Mutations in a 69-residue minibinder against baculoviral IAP repeat-containing protein 5

The target is baculoviral IAP repeat-containing protein 5.

Target sequence: MPGGDGGDIGMGAPALPPAWQPFLKDHRVSTFKNWPFLEGCACTPERMAEAGFIHCPTENEPDLAQCFFCFKELEGWEPDDDPIEEHKKHSSGCAFLSVKKRFEELTLGEFLKLDRERAKNKIEALEQNEKVSSQIQGGKQRDFLFKEKTDV

Starting binder sequence: QIYDESTRRFYKNLRIMRKMIRKGKSEEEIKKFFEENLPDFIEFFKKFKFKFIDDFIEEEIEEIKEEEQ

All structures and binding effects described here are computed predictions, not experimental measurements.

The first mutant changes the binder from P to S at position 39, K to R at position 47 and F to E at position 50. In the predictions it looks like a worse binder than the starting design, which is retained. Of the original residues, only loop residue F50 steadily touches the target, at T107. The mutant cannot be placed reliably, so contacts do not explain the decline.

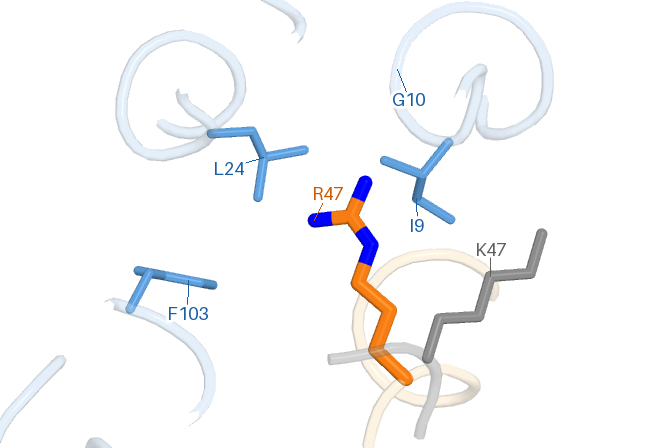
K to R at position 47, overlaid on the earlier pose, with the old side chain gray, the new one orange and target I9, G10, L24 and F103 blue. Throughout, dashed lines are the polar contacts of just the one model drawn; the discussion ignores those that don't recur across predictions.

With F to E at position 50 alone, predicted affinity is essentially flat. The glutamate gives up the packing on target T107, while binder I2 and E43 gain contacts with target K122 and P14, respectively. The ring seems dispensable in the starting design, which remains the best design so far.

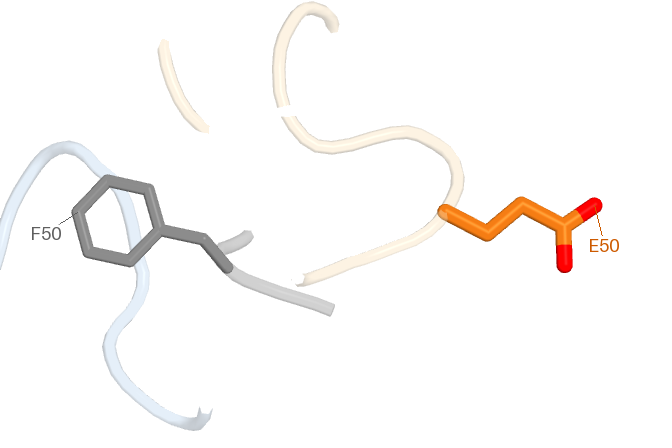
F to E at position 50, with the old binder overlaid on the new pose and no target residue near enough to draw.

For this binder, F to L at position 50 is predicted to be about binding-neutral, and it is not kept. Leucine rests against target L106 instead of T107, and binder E59 gains a hydrogen bond to the backbone of target G109. The loop appears to accommodate quite different side chains here.

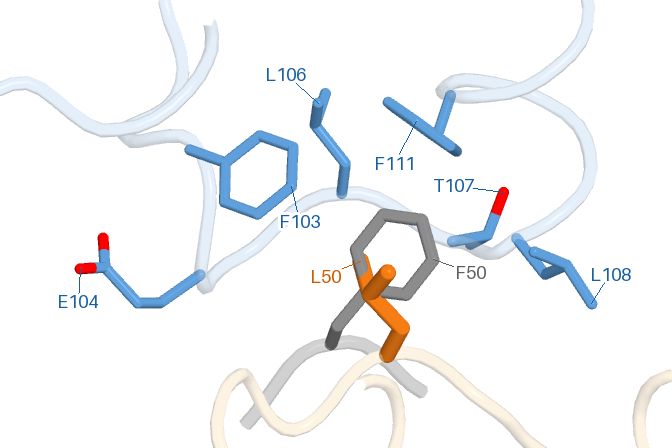
F to L at position 50, near target F103, L106, T107 and L108.

The mutant with D to V at position 4, F to E at position 50 and I to V at position 53 is modelled as a worse binder than the starting design. Beforehand, binder D4 lies against target P18, and binder I53 has no stable partner. No dependable pose emerges afterward. Since E50 alone is neutral, the cost probably involves the other mutations or the combination.

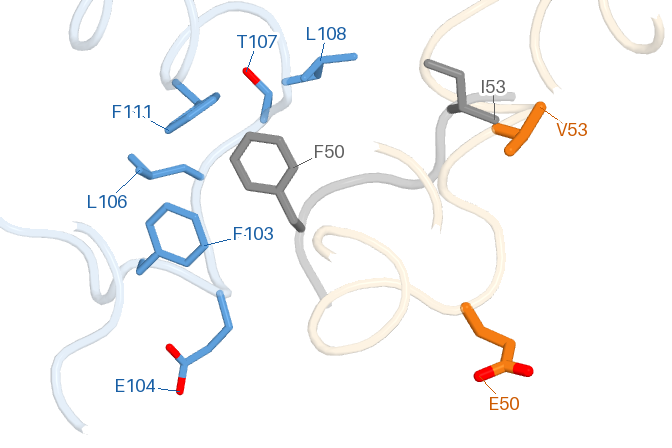
F to E at position 50 and I to V at position 53, overlaid on the earlier pose near target F103, T107, L108 and F111.

With K to R at position 47, F to L at position 48 and F to P at position 52, predicted affinity goes up. In the binder's third helix, R47 reaches target L16 where lysine had no lasting contact, and L48 meets target L24 where phenylalanine met F103 and E104. Loop position 52 stays off the interface. Binder Y3 also gains a hydrogen bond to the backbone of target D115. A closer fit to the target's leucines or a stiffer loop could contribute, but no mutation is isolated. All three are carried forward.

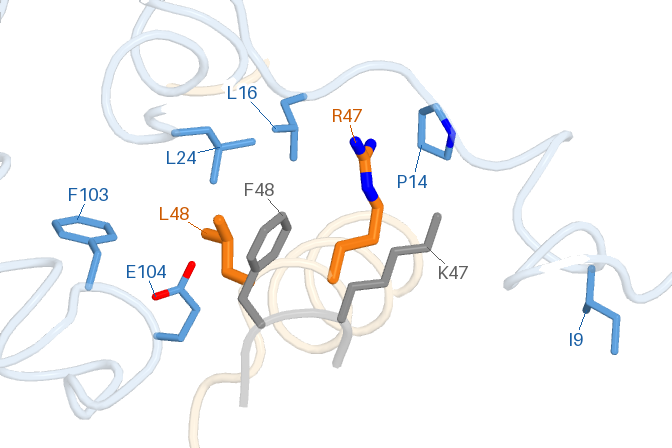
F to L at position 48 and K to R at position 47, near target P14, L16, L24 and F103.

For this updated binder, K to E at position 51 is predicted to help binding greatly. The lysine in this loop has no steady partner, whereas glutamate lies against target T107 and L108 and hydrogen-bonds to the L108 backbone. Target L108 begins a helix, where backbone NH groups are typically free to donate to a carboxylate, so helix capping is a plausible reason for the gain. This mutant becomes the best design so far.

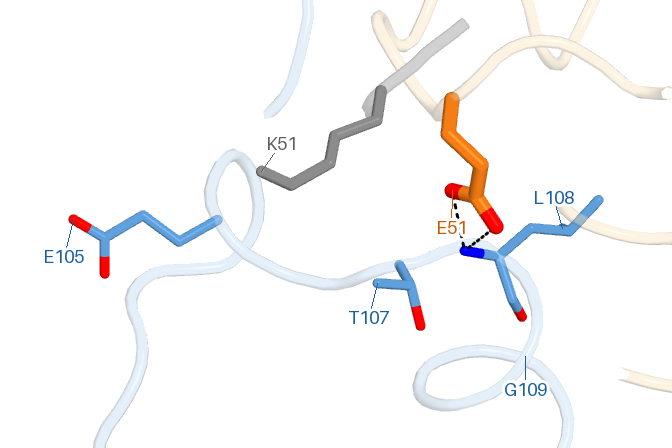
K to E at position 51, near target E105, T107, L108 and G109.

The mutant with F to L at position 41, F to L at position 44 and L to M at position 48 looks, as computed, like a worse binder than the best design so far. All three sit in the third helix. Binder L41 keeps target W20 but loses P17, binder L44 exchanges target P14, A15 and P17 for L16, and binder M48 keeps target F103 but loses L16 and L24. Thinner packing along this proline-rich stretch may be responsible.

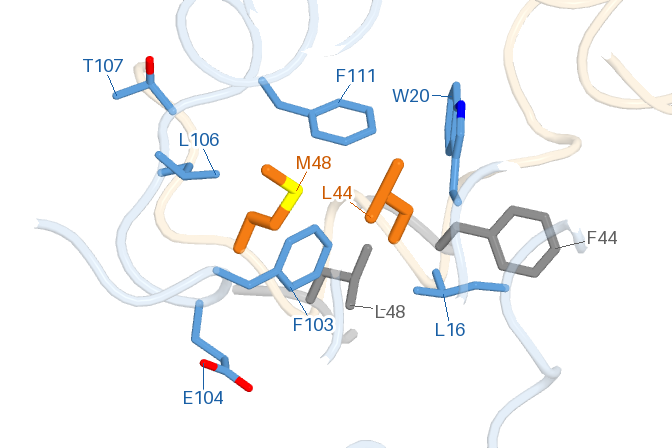
L to M at position 48 and F to L at position 44, near target L16, W20, F103 and F111.

With F to L at position 45, predicted affinity goes down. The phenylalanine, in the third helix, spans target W20 and L108, but leucine reaches only L108. Binder F41 also loses target P17. The larger ring seems necessary to bridge the two hydrophobic target residues, and it is retained.

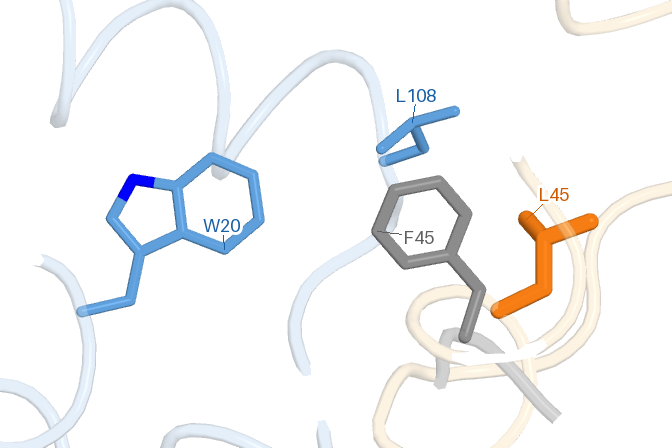
F to L at position 45, near target W20 and L108.

For this binder, combining Y to L at position 11, K to I at position 25 and R to V at position 47 is predicted to hinder binding severely. In the first helix, binder L11 keeps target W20 but loses L112 and the hydrogen bond to D115, which its nonpolar side chain cannot make. Binder position 47 moves from target A13 and P14 to P14, L16 and F103, while loop position 25 stays out of contact. The whole pose shifts, making the loss hard to assign to one mutation.

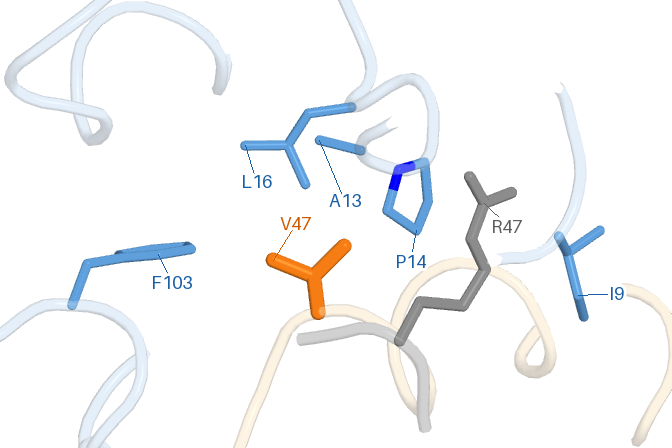
R to V at position 47, near target A13, P14, L16 and F103.

The mutant with F to M at position 41 is expected to be a worse binder than the best design so far. Methionine still touches target W20 but no longer P17, as with leucine earlier. Aromatic faces pack well against proline rings, and a flexible chain is probably a poor substitute.

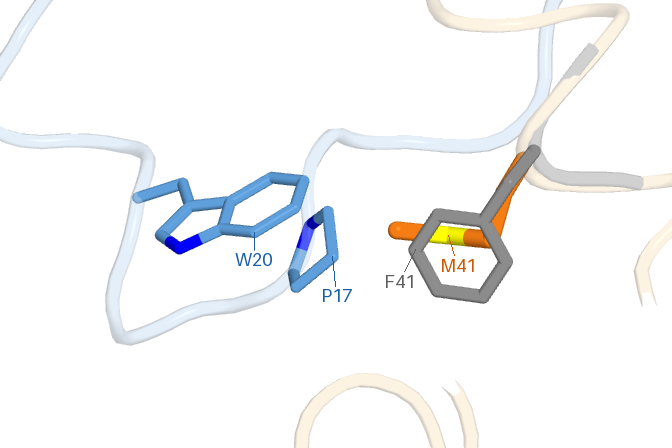
F to M at position 41, near target P17 and W20.

With D to F at position 4, Y to H at position 11 and F to M at position 45, predicted affinity falls sharply. Between them, the original residues engage target P18, W20, L108, L112 and D115. Replacing two rings around target W20 at once may be costly, but the mutant's placement is too uncertain to show which contacts survive.

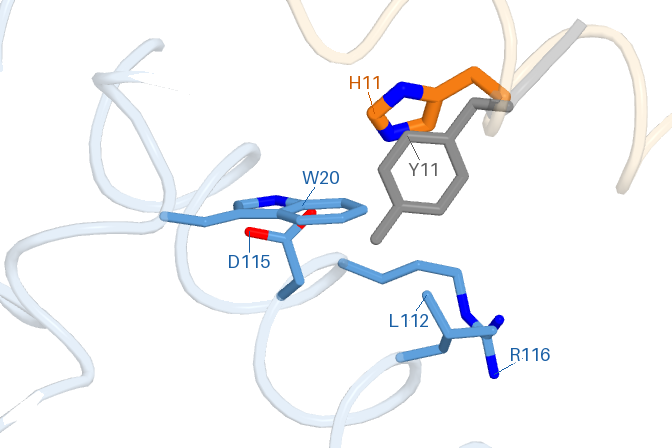
Y to H at position 11, near target W20, L112, D115 and R116.

For this binder, L to V at position 14 is predicted to hinder binding. The leucine, in the first helix, only grazes target L112, and valine makes no steady contact. So small a change explains little, although valine's lower helix propensity or poorer packing within the binder could matter.

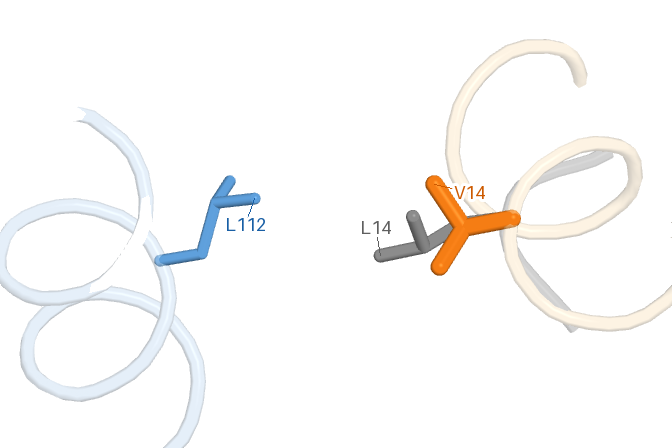
L to V at position 14, near target L112.

The mutant with E to V at position 51 looks in the predictions like a worse binder than the best design so far. Valine stays against target T107 but loses both the packing and the backbone hydrogen bond at L108. Binder F44 also leaves target P17 for W20, F103 and F111. Nonpolar contact apparently cannot replace the glutamate's bond.

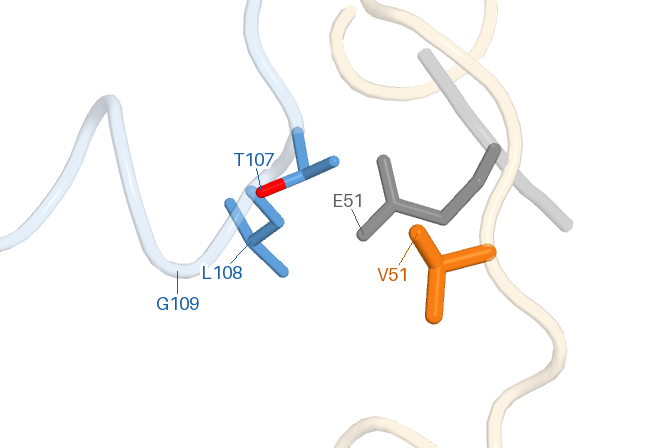
E to V at position 51, near target T107, L108 and G109.

With E to S at position 51, computed affinity is down. Serine merely brushes target T107 and L108, without the backbone hydrogen bond. Taken with lysine and valine, this suggests that the position needs both an acceptor and the length to deliver it. Binder E51 is kept.

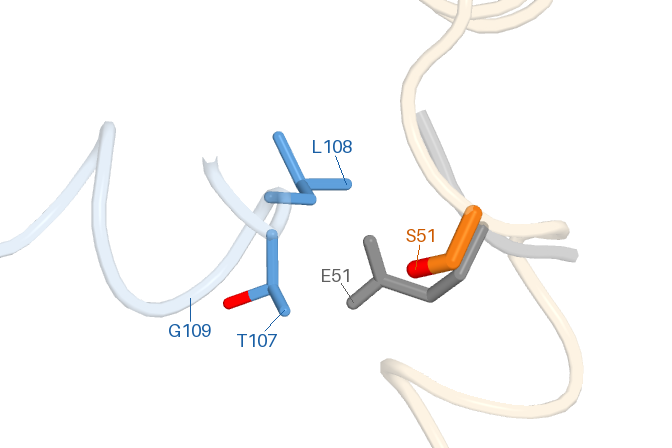
E to S at position 51, near target T107, L108 and G109.

For this binder, combining I to L at position 2, F to Y at position 41 and K to Y at position 49 is expected to hinder binding. Binder L2, in the N-terminal loop, keeps target K122 and I123 but loses A119, and binder Y41 preserves the contacts with target P17 and W20. Binder Y49 newly reaches target F103, E104 and L106, while its loop neighbor F50 loses F103 and L106. The added ring may displace existing packing, though its effect is not isolated.

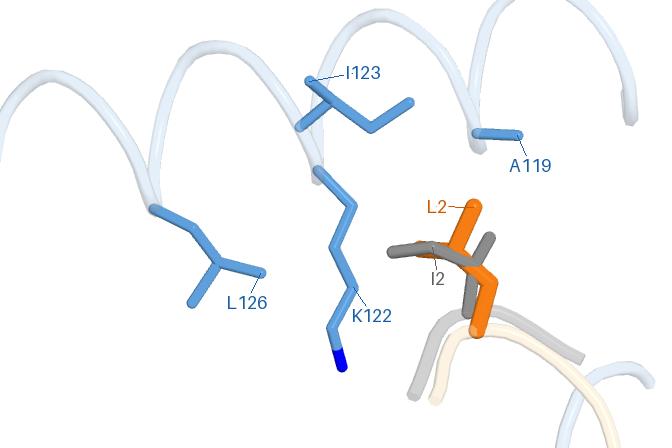
I to L at position 2, near target A119, K122, I123 and L126.

The mutant with F to S at position 45, I to L at position 53 and F to L at position 56 is modelled as a far worse binder than the best design so far. Binder S45 loses target W20 and scarcely reaches L108. In the binder's fourth helix, position 53 loses its faint contact with target L108, and position 56 keeps L108 but loses L112. Together the mutations probably strip too much hydrophobic cover from this patch.

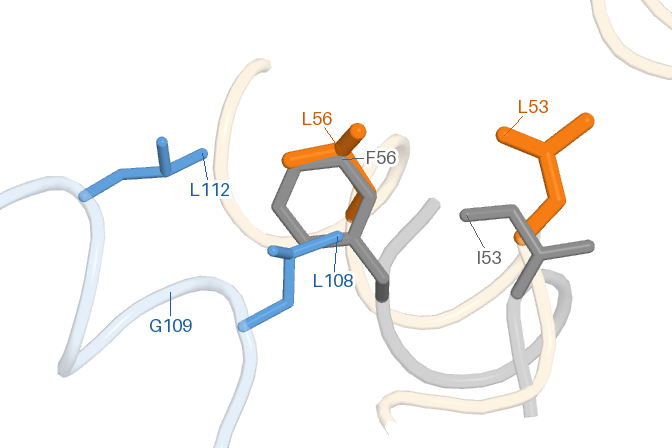
F to L at position 56 and I to L at position 53, near target L108, G109 and L112.

With D to F at position 4, F to V at position 44 and R to P at position 47, predicted affinity drops steeply. The original residues line target A13, P14, A15, P17 and P18. The mutant yields no trustworthy pose, so its contacts are unknown. Proline and beta-branched valine both disfavor helices and may destabilize the binder's third helix.

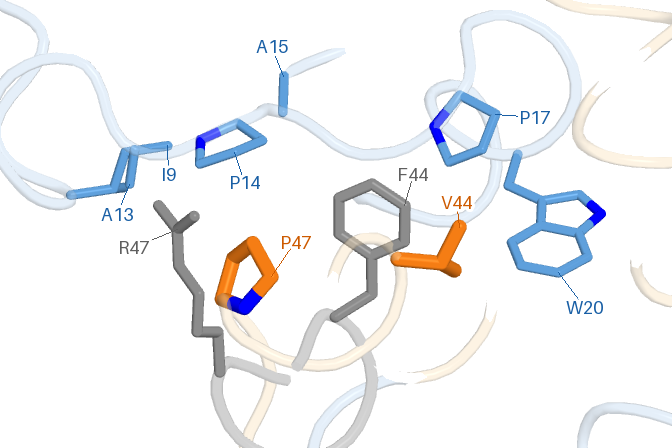
F to V at position 44 and R to P at position 47, near target A13, P14, A15 and P17.

For this binder, Y to R at position 11 is predicted to hinder binding greatly. Arginine forms a salt bridge with target D115 in place of the hydrogen bond, but it gives up the packing on target W20 and L112 and brings positive charge near target R118. Pairing with the aspartate seems insufficient without the ring, consistent with the large predicted losses of the combined mutants carrying leucine or histidine here.

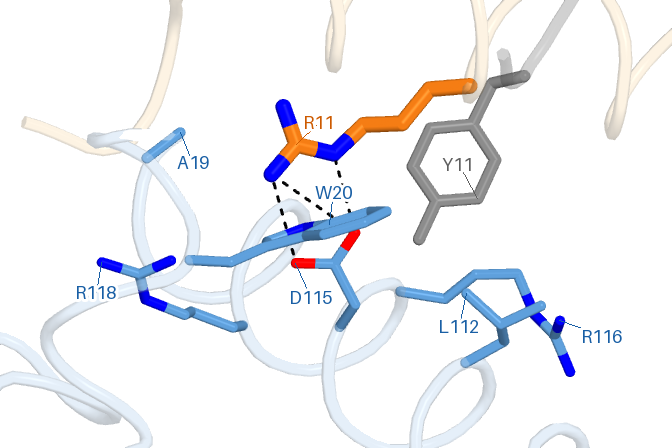
Y to R at position 11, near target W20, L112, D115 and R118.

The mutant with I to T at position 2, F to E at position 44 and E to K at position 63 looks, as modelled, like neither a better nor a worse binder than the best design so far. Binder T2 keeps only target A119, and binder K63, in the fourth helix, loses the salt bridge to target K113. Binder E44 leaves target P14 and P17 but lies against A15 and L16, hydrogen-bonding to the L16 backbone. Gains and losses may cancel, and the mutations are not adopted.

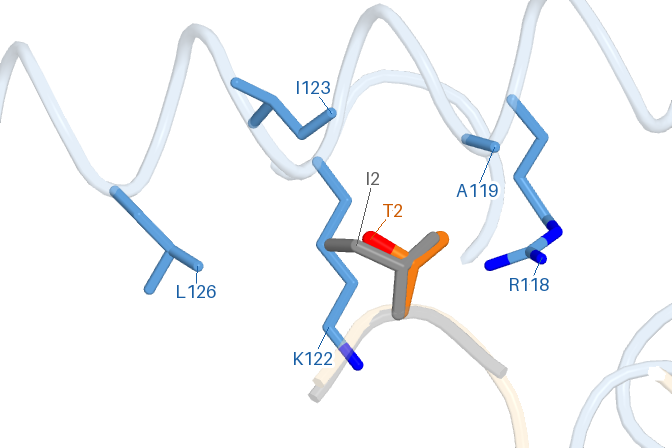
I to T at position 2, near target A119, K122 and I123.

The best design overall carries K to R at position 47, F to L at position 48, K to E at position 51 and F to P at position 52. It is predicted to bind far better than the starting design, and its interface is modelled with confidence.

Final binder sequence: QIYDESTRRFYKNLRIMRKMIRKGKSEEEIKKFFEENLPDFIEFFKRLKFEPIDDFIEEEIEEIKEEEQ

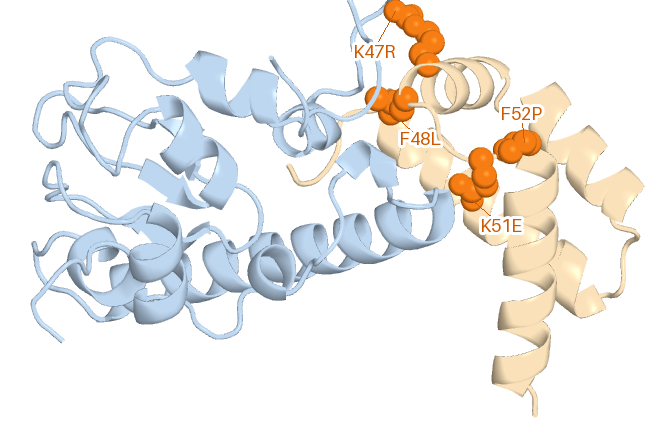
The final complex, with the target pale blue, the binder pale orange and side chains that differ from the start as orange spheres.

The predictions favor a binder that covers target P17, W20, L108 and L112 with aromatic side chains. Single mutations support phenylalanine at binder positions 41 and 45 and especially tyrosine at 11, which combines ring packing with a hydrogen bond to target D115. Binder F10 and F56 share this patch, though neither is tested alone. At binder position 51, the predictions favor glutamate, an acceptor long enough to reach the backbone of target L108. Binder R47, L48 and P52 are favored as a set, and leucine is preferred to valine at 14.

There appears to be more freedom at binder position 50, at least in the starting design, and perhaps at 44, where glutamate is tolerated in one combination. The predictions argue against smaller, nonaromatic residues around target W20, against arginine at binder position 11 near target R118, and against side chains at binder position 51 that lose the backbone hydrogen bond. More tentatively, they also argue against helix-disrupting residues in the binder's third helix.